The target is a GGDEF domain-containing protein from Actinomycetota; the chain shown may be one domain of a longer protein.

Target sequence: MFTHDGLKDVLTHLAAPPLFYEELRREIARMERNGERFAILRLVLDLNFQKEVDVVNFSEAIVRATRGEELVARLGEFECAVLVRGNENAAENLLQRIAMNCTLQESALGFTTSHISSRAGESALDLLNRLDTLVLT

Starting binder, a 72-residue minibinder: MTEEEIERAAEYAYFSGRLDLRAAKRTGDKSPALAKIEEYIRAIEEAIEREPSDPLDDILERLRELYEELSQ

Co-folded model of the target and the binder:
Amino acid sequence: MFTHDGLKDVLTHLAAPPLFYEELRREIARMERNGERFAILRLVLDLNFQKEVDVVNFSEAIVRATRGEELVARLGEFECAVLVRGNENAAENLLQRIAMNCTLQESALGFTTSHISSRAGESALDLLNRLDTLVLT
Amino acid sequence: MTEEEIERAAEYAYFSGRLDLRAAKRTGDKSPALAKIEEYIRAIEEAIEREPSDPLDDILERLRELYEELSQ
Repeated sequence: MFTHDGLKDVLTHLAAPPLFYEELRREIARMERNGERFAILRLVLDLNFQKEVDVVNFSEAIVRATRGEELVARLGEFECAVLVRGNENAAENLLQRIAMNCTLQESALGFTTSHISSRAGESALDLLNRLDTLVLT
Repeated sequence: MTEEEIERAAEYAYFSGRLDLRAAKRTGDKSPALAKIEEYIRAIEEAIEREPSDPLDDILERLRELYEELSQ
């Protein structure tokens, strides 16, 4: 877990968008070098859980489920993203762990999600656009 | 700034603009995001005038599409 002043969200201590974008670039470069794919998991907290304490608890549930090499970011008031090591199956397994952690919260946090796996030769912007076209479920 | 640094900054500007689009859809207030995207477009147009750049042309087209989407 990196700590970096000015690149971390003040409320959650998750990576801020500039750090997320730089880490995404590094993940793409790593994949192009060694062929190992990654995924992006996008998570959006439900309307019923949009107090600051809900955002903090949500971020903690995500961090507890992720590995140390997987970056967790806050990309919007109620949106988080994870750079997941592995393919679609790794993202689905991580999602199941996050959902379990959210269910065990006293308020049982609800969220919607989407994810996408990287492709060789795809730019960061094209990958992010593919993710944006997916419906949150 | 080097050409690579300009291209990197432009890429981030587009990513940041996508996040702003999400926020504007939630709040209904598009004006700050539109103004920022217009500034980015003008800066990239000026950079291309000084030195042609295929990567900057691509990003410029993406930003123009984003502006149109946000304006609707």

The structures and the binding changes described here all come from a computational model that scores predicted interfaces; none of them is measured.

The first variant makes two swaps in the binder's helix 1, L19S and R22Q. Its predicted effect is strongly negative, so the starting design remains the running best. In that design, the binder's L19 rests against the target's P17, while R22 forms salt bridges with the target's E79 and D132, despite having the like-charged R42 nearby. The model finds no trustworthy placement for the variant, so its new contacts can't be read. A likely reason is that serine gives up greasy surface and glutamine gives up charge, but the two losses can't be separated.

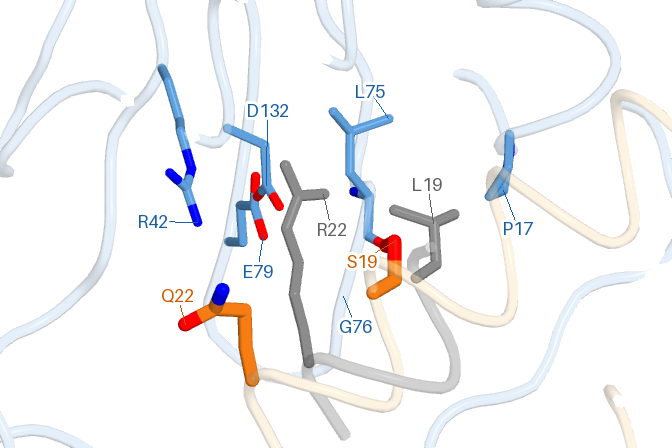
Close-up of L19S and R22Q, with the old side chains in gray, the new ones in orange and the target's P17, R42, L75, G76, E79 and D132 in blue. These views use one predicted model apiece and draw its polar contacts as dashes; the text goes by what most predictions agree on, which may be fewer bonds.

The next variant carries I44V in helix 2 and L56A in helix 3. It is predicted to stabilize the complex, and both swaps are carried forward. Neither position steadily touches the target, before or after. Elsewhere, the binder's R26 gains a hydrogen bond to the backbone of the target's L45 and packs against L47, while R62 loses its packing on L125. The contacts don't show how two trimmed side chains away from the interface bring this about, or which of them matters.

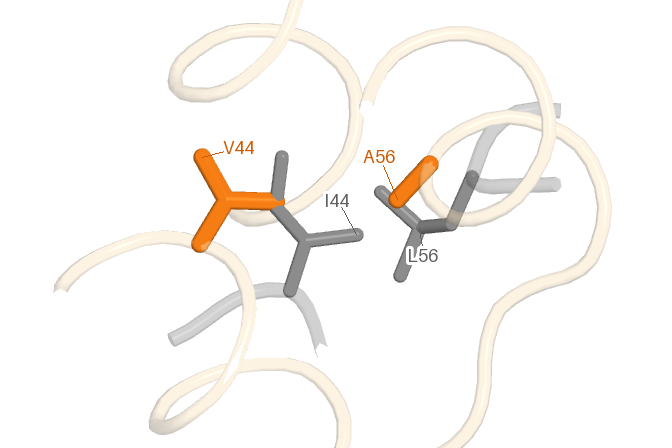
Close-up of I44V and L56A, where no target residue is close enough to be drawn.

R8A, near the start of helix 1, is a single swap. It is predicted to destabilize the complex severely, and it is dropped. In the running best, the binder's R8 forms a salt bridge with the target's E22 and lies along R25, even though R25 carries the same charge. Alanine leaves only a faint contact with R25. The loss probably reflects how little of the target such a short side chain can reach.

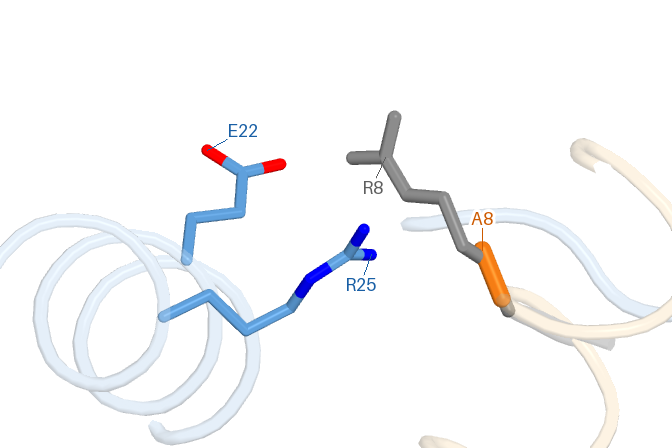
Close-up of R8A beside the target's E22 and R25.

Y12Q and F15G come together, both in helix 1. The predicted effect is strongly negative, and the running best doesn't change. Before the swaps, the binder's Y12 packs on the target's P17, P18 and Y21, and F15 sits among P17, F20, Y21 and L128. Afterwards the model offers no reliable pose, so no replacement contacts can be described. Losing two aromatic side chains from a largely hydrophobic patch is a plausible cause, though the pair doesn't show which loss costs more.

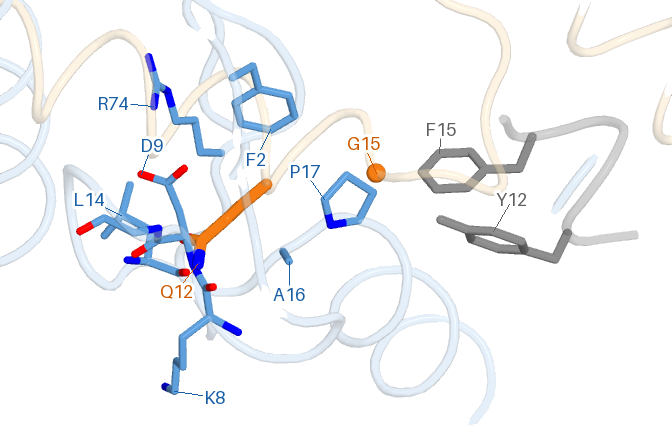
Close-up of Y12Q and F15G, with the variant laid onto the earlier design's pose and the target's F2, K8, D9, V10, L14, A16, P17 and R74 drawn.

Y14I changes one helix 1 residue, and the prediction is a large destabilization. The running best stands. Its Y14 packs on the target's L125 and N129 and also hydrogen-bonds to N129. Isoleucine keeps the L125 contact but loses N129. The disturbance spreads: the binder's R18 loses its salt bridge with D132, and R26 loses its contacts with L45 and L47. Isoleucine is greasy enough for L125, but it has no polar group to offer N129, which may be part of the cost.

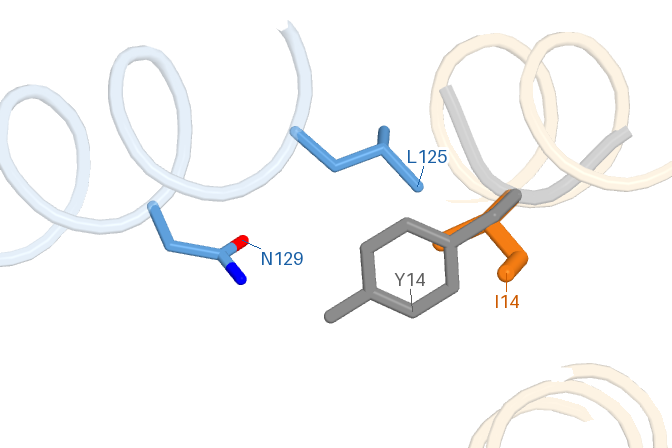
Close-up of Y14I beside the target's L125 and N129.

At position 12, Y12L is now tried alone. The predicted effect is positive, and L12 joins the running best. The tyrosine had packed on the target's P17, P18 and Y21; the leucine keeps only P18. Meanwhile the binder's F15, one turn along the helix, gains packing on the target's L75. Fewer direct contacts at position 12 thus go with a better prediction. Perhaps a smaller hydrophobic side chain lets the neighboring F15 settle more favorably.

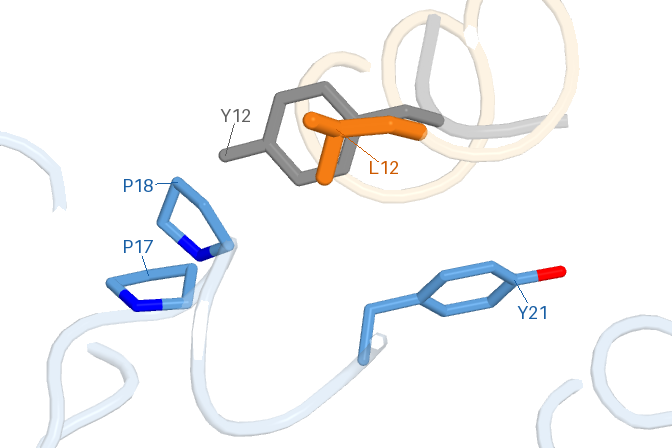
Close-up of Y12L beside the target's P17, P18 and Y21.

Y14E returns to position 14 with an acidic side chain. It is predicted to destabilize the complex, and the running best keeps its tyrosine. That Y14 packs on the target's L125, whereas the glutamate makes only weak contact with L125 and N129. The salt bridge between the binder's R18 and the target's D132 is lost as well. A charged, non-aromatic side chain is probably a poor partner for the greasy L125.

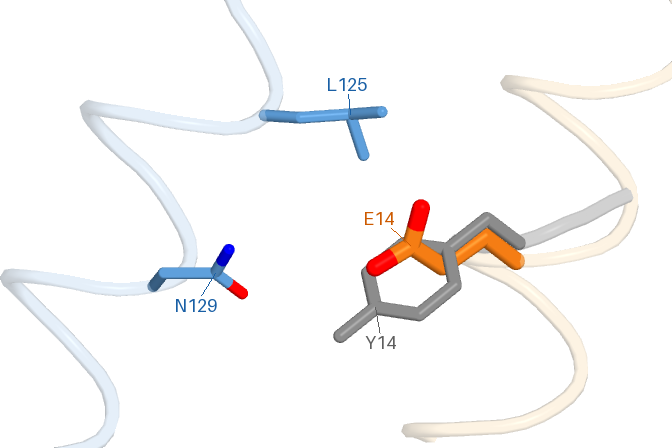
Close-up of Y14E beside the target's L125 and N129.

E11D in helix 1 is paired with A33Q in helix 2. The predicted effect is strongly negative, and neither swap is kept. Yet the listed contacts hardly suffer: D11, like E11, hydrogen-bonds to the target's Y21 and packs on Y21 and L125. Position 33 has no steady target contact in either version, and the binder's L12 even gains packing on Y21. The contacts therefore don't explain the drop, and the pair leaves open which swap causes it.

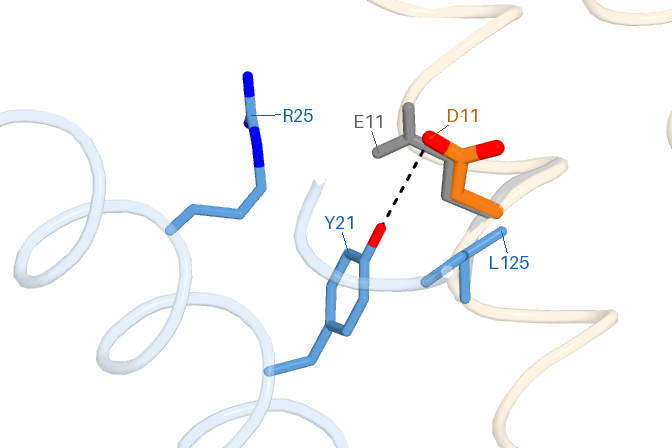
Close-up of E11D, from the variant that also carries A33Q, beside the target's Y21, R25 and L125.

E11D appears again, this time with D20S, also in helix 1. Once more the complex is predicted to be much less stable, and the running best is unchanged. D11 again keeps the hydrogen bond to the target's Y21 and the packing on Y21 and L125, while position 20 touches nothing steadily before or after. E11D is common to two poor variants, which casts suspicion on it, but it is never tested alone, and the contacts offer no explanation.

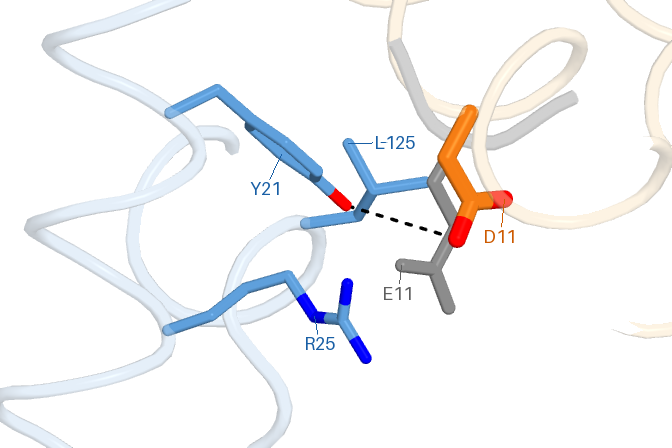
Close-up of E11D, from the variant that also carries D20S, beside the target's Y21, R25 and L125.

R18K in helix 1 arrives with L70A in helix 3. Together they are predicted to stabilize the complex, and both enter the running best. The binder's R18 had formed a salt bridge with the target's D132; K18 keeps it and adds a hydrogen bond to N129. Y14 also regains its hydrogen bond to N129. Position 70 has no steady target contact. Lysine suits an acidic partner because it keeps the positive charge, though L70A may share the credit.

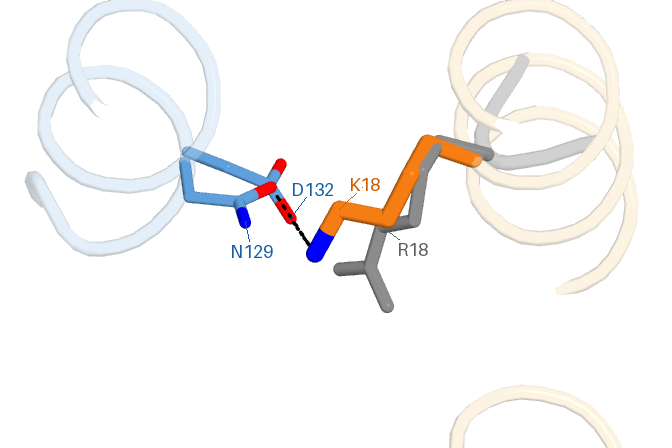
Close-up of R18K beside the target's N129 and D132.

L12E puts a charge where the running best has leucine. The prediction is a strong destabilization, so L12 stays. The leucine packs on the target's P18; the glutamate leaves it, packs on Y21 instead and comes close to E22, which carries the same negative charge. Repulsion from E22, along with the loss of a greasy side chain beside P18, is a reasonable explanation.

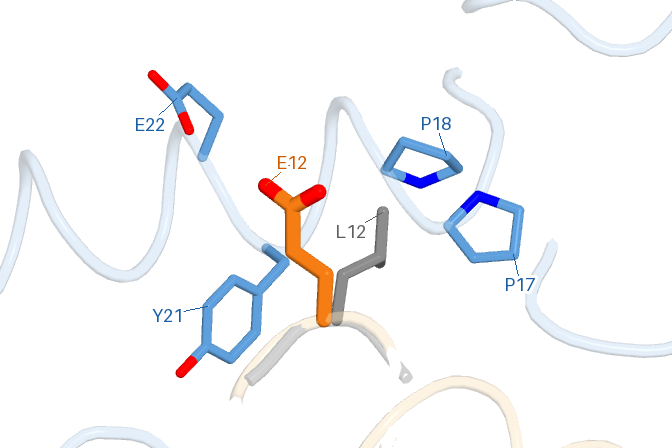
Close-up of L12E beside the target's P17, P18, Y21 and E22.

D20L and R26I are both helix 1 swaps. The predicted effect is negative, and neither is carried forward. Position 20 makes no steady target contact with either residue. Position 26 changes more: the binder's R26 hydrogen-bonds to the backbone of the target's L45 and packs on L47 and F78, and I26 holds none of this. Isoleucine's side chain can't form that hydrogen bond, which probably contributes, although D20L isn't ruled out.

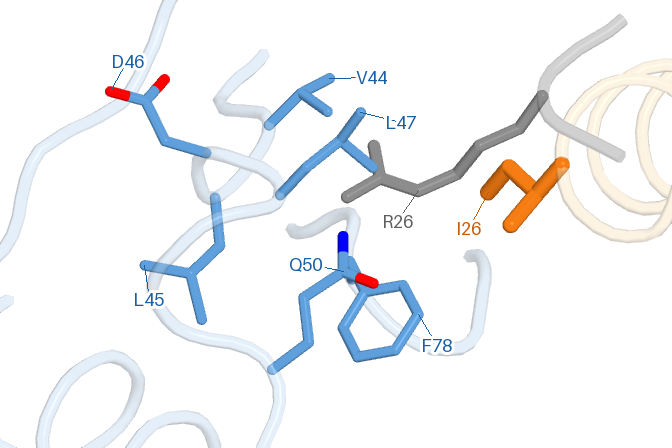
Close-up of R26I beside the target's V44, L45, D46, L47, Q50 and F78.

R8I is combined with D54E, a helix 3 swap. The predicted effect is essentially neutral, and the running best is left as it was. The binder's R8 packs on the target's R25 in spite of their like charges, and I8 packs there too. L12 also gains contact with Y21, while position 54 has no steady target contact. Unlike alanine, isoleucine has enough bulk to stay against R25, which may be why this variant holds level.

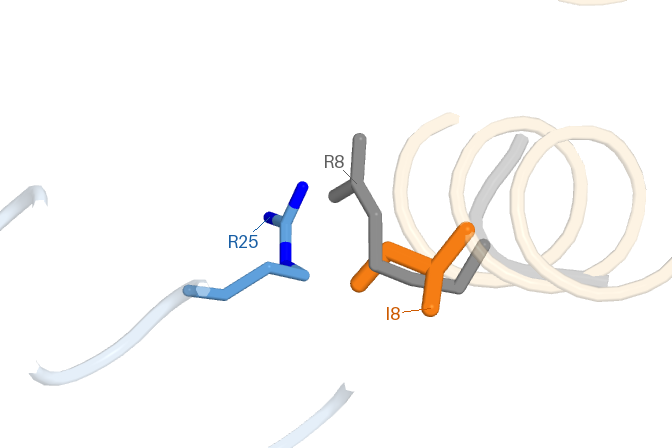
Close-up of R8I beside the target's R25.

R8E and Y14T alter two contact residues in helix 1. The complex is predicted to be strongly destabilized, and both swaps are dropped. In the running best, the binder's R8 packs on the target's R25, and Y14 packs on L125 while hydrogen-bonding to N129. The variant has no dependable pose to compare. Glutamate's charge is opposite to that of R25, which might look attractive, but threonine removes the aromatic ring at position 14, and that loss could outweigh any gain.

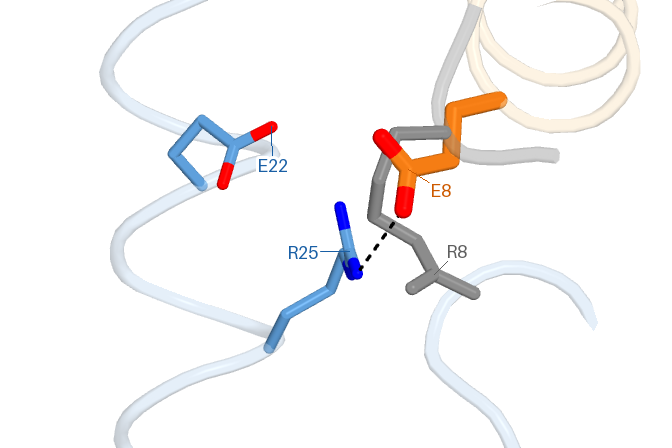
Close-up of R8E beside the target's E22 and R25.

R22K in helix 1 comes with I59M in helix 3. Its predicted effect is strongly negative, and the running best keeps both original residues. The binder's R22 packs on the target's R42 and E79 and forms salt bridges with E79 and D132; I59 makes only slight contact with L125. The variant's pose is too uncertain to interpret. Lysine is also positive, so if R22K is to blame, charge alone may not be enough here.

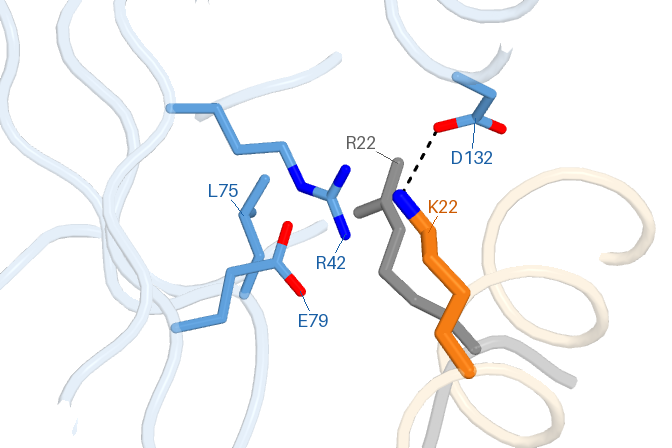
Close-up of R22K beside the target's R42, L75, E79 and D132.

F15W and R22D fall in the middle of helix 1. The pair is predicted to destabilize the complex greatly, and it is rejected. The binder's F15 packs among the target's P17, F20, Y21, L75 and L128, while R22 pairs with the acidic E79 and D132. No trustworthy pose emerges for the variant. Aspartate would place negative charge near negative charge, a likely problem, but the larger tryptophan could also be at fault.

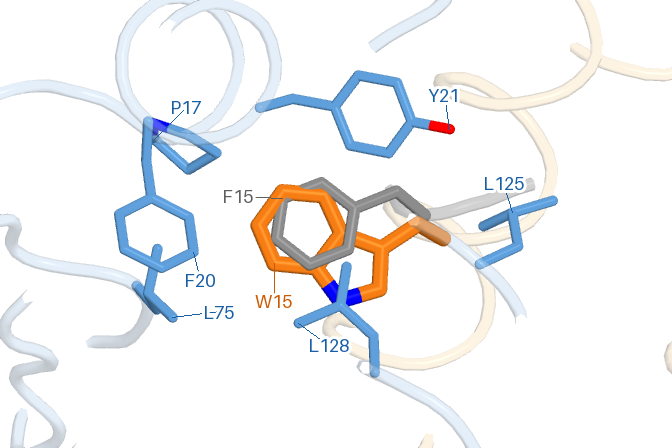
Close-up of F15W beside the target's P17, F20, Y21, L75, L125 and L128.

L12Y and R26M make up the last variant. The predicted effect is negative, and the running best survives. Y12 packs on the target's P17, P18 and Y21, more than L12 does, but the binder's F15 and L19 both lose their packing on L75. M26 keeps F78 while losing the contacts with L45 and L47. Methionine's side chain, like isoleucine's, can't supply the hydrogen bond to L45, which may matter, though the pair doesn't separate the two swaps.

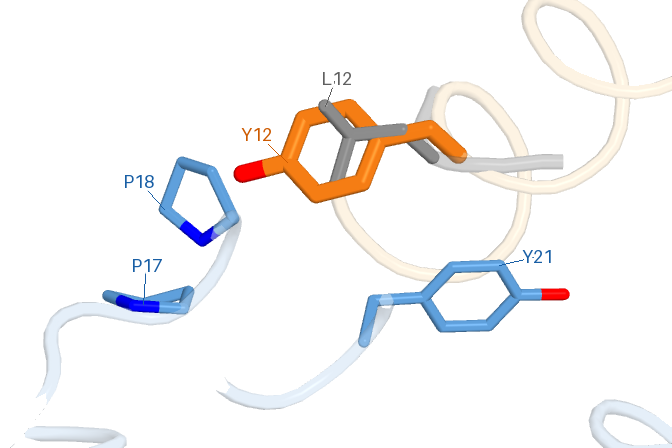
Close-up of L12Y beside the target's P17, P18 and Y21.

The overall best is therefore the starting design with I44V, L56A, Y12L, R18K and L70A, and its complex is predicted to be far more stable than the original.

Final binder: MTEEEIERAAELAYFSGKLDLRAAKRTGDKSPALAKIEEYIRAVEEAIEREPSDPADDILERLRELYEEASQ

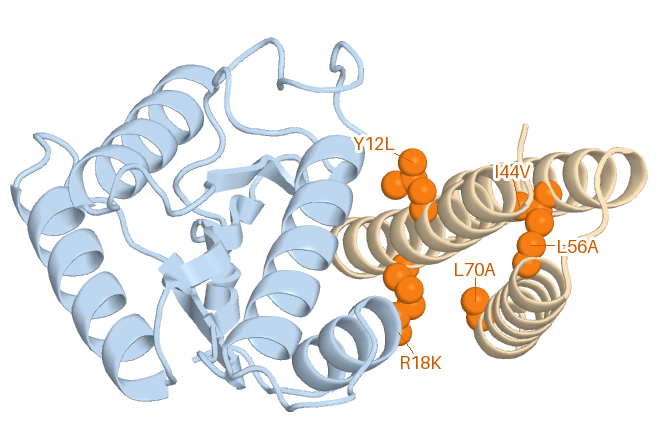
The whole final complex, with the target in pale blue, the binder in pale orange and the side chains that differ from the start as orange spheres.

Whether any of these designs really binds is unknown, but the predictions favor a clear pattern. Helix 1 of the binder carries most of the interface. Position 12 favors a modest hydrophobic residue beside the target's P18: leucine does better than tyrosine when swapped alone, and glutamate does badly. Position 14 favors tyrosine, which joins an aromatic ring for L125 to a polar group for N129; isoleucine and glutamate each fail there alone. Position 8 needs reach along R25, since alanine is too small, while isoleucine appears tolerable in a paired variant.

Other lessons are less certain because the swaps came in pairs. Phenylalanine at 15 and leucine at 19 fit the greasy surface around P17 and L75. Arginine at 22 faces E79 and D132, and every variant that replaces it does much worse. Arginine at 26 suits L45, L47 and F78, lysine at 18 suits D132 and N129, and glutamate at 11 looks safer than aspartate, for reasons the contacts don't reveal.

What the predictions advise against is placing negative charge at position 12 near E22, shortening position 8 to alanine, or giving up the aromatic ring at 14. They also show that swaps away from the interface can accompany gains, as at 44 and 56, so a lack of target contact doesn't make a position irrelevant.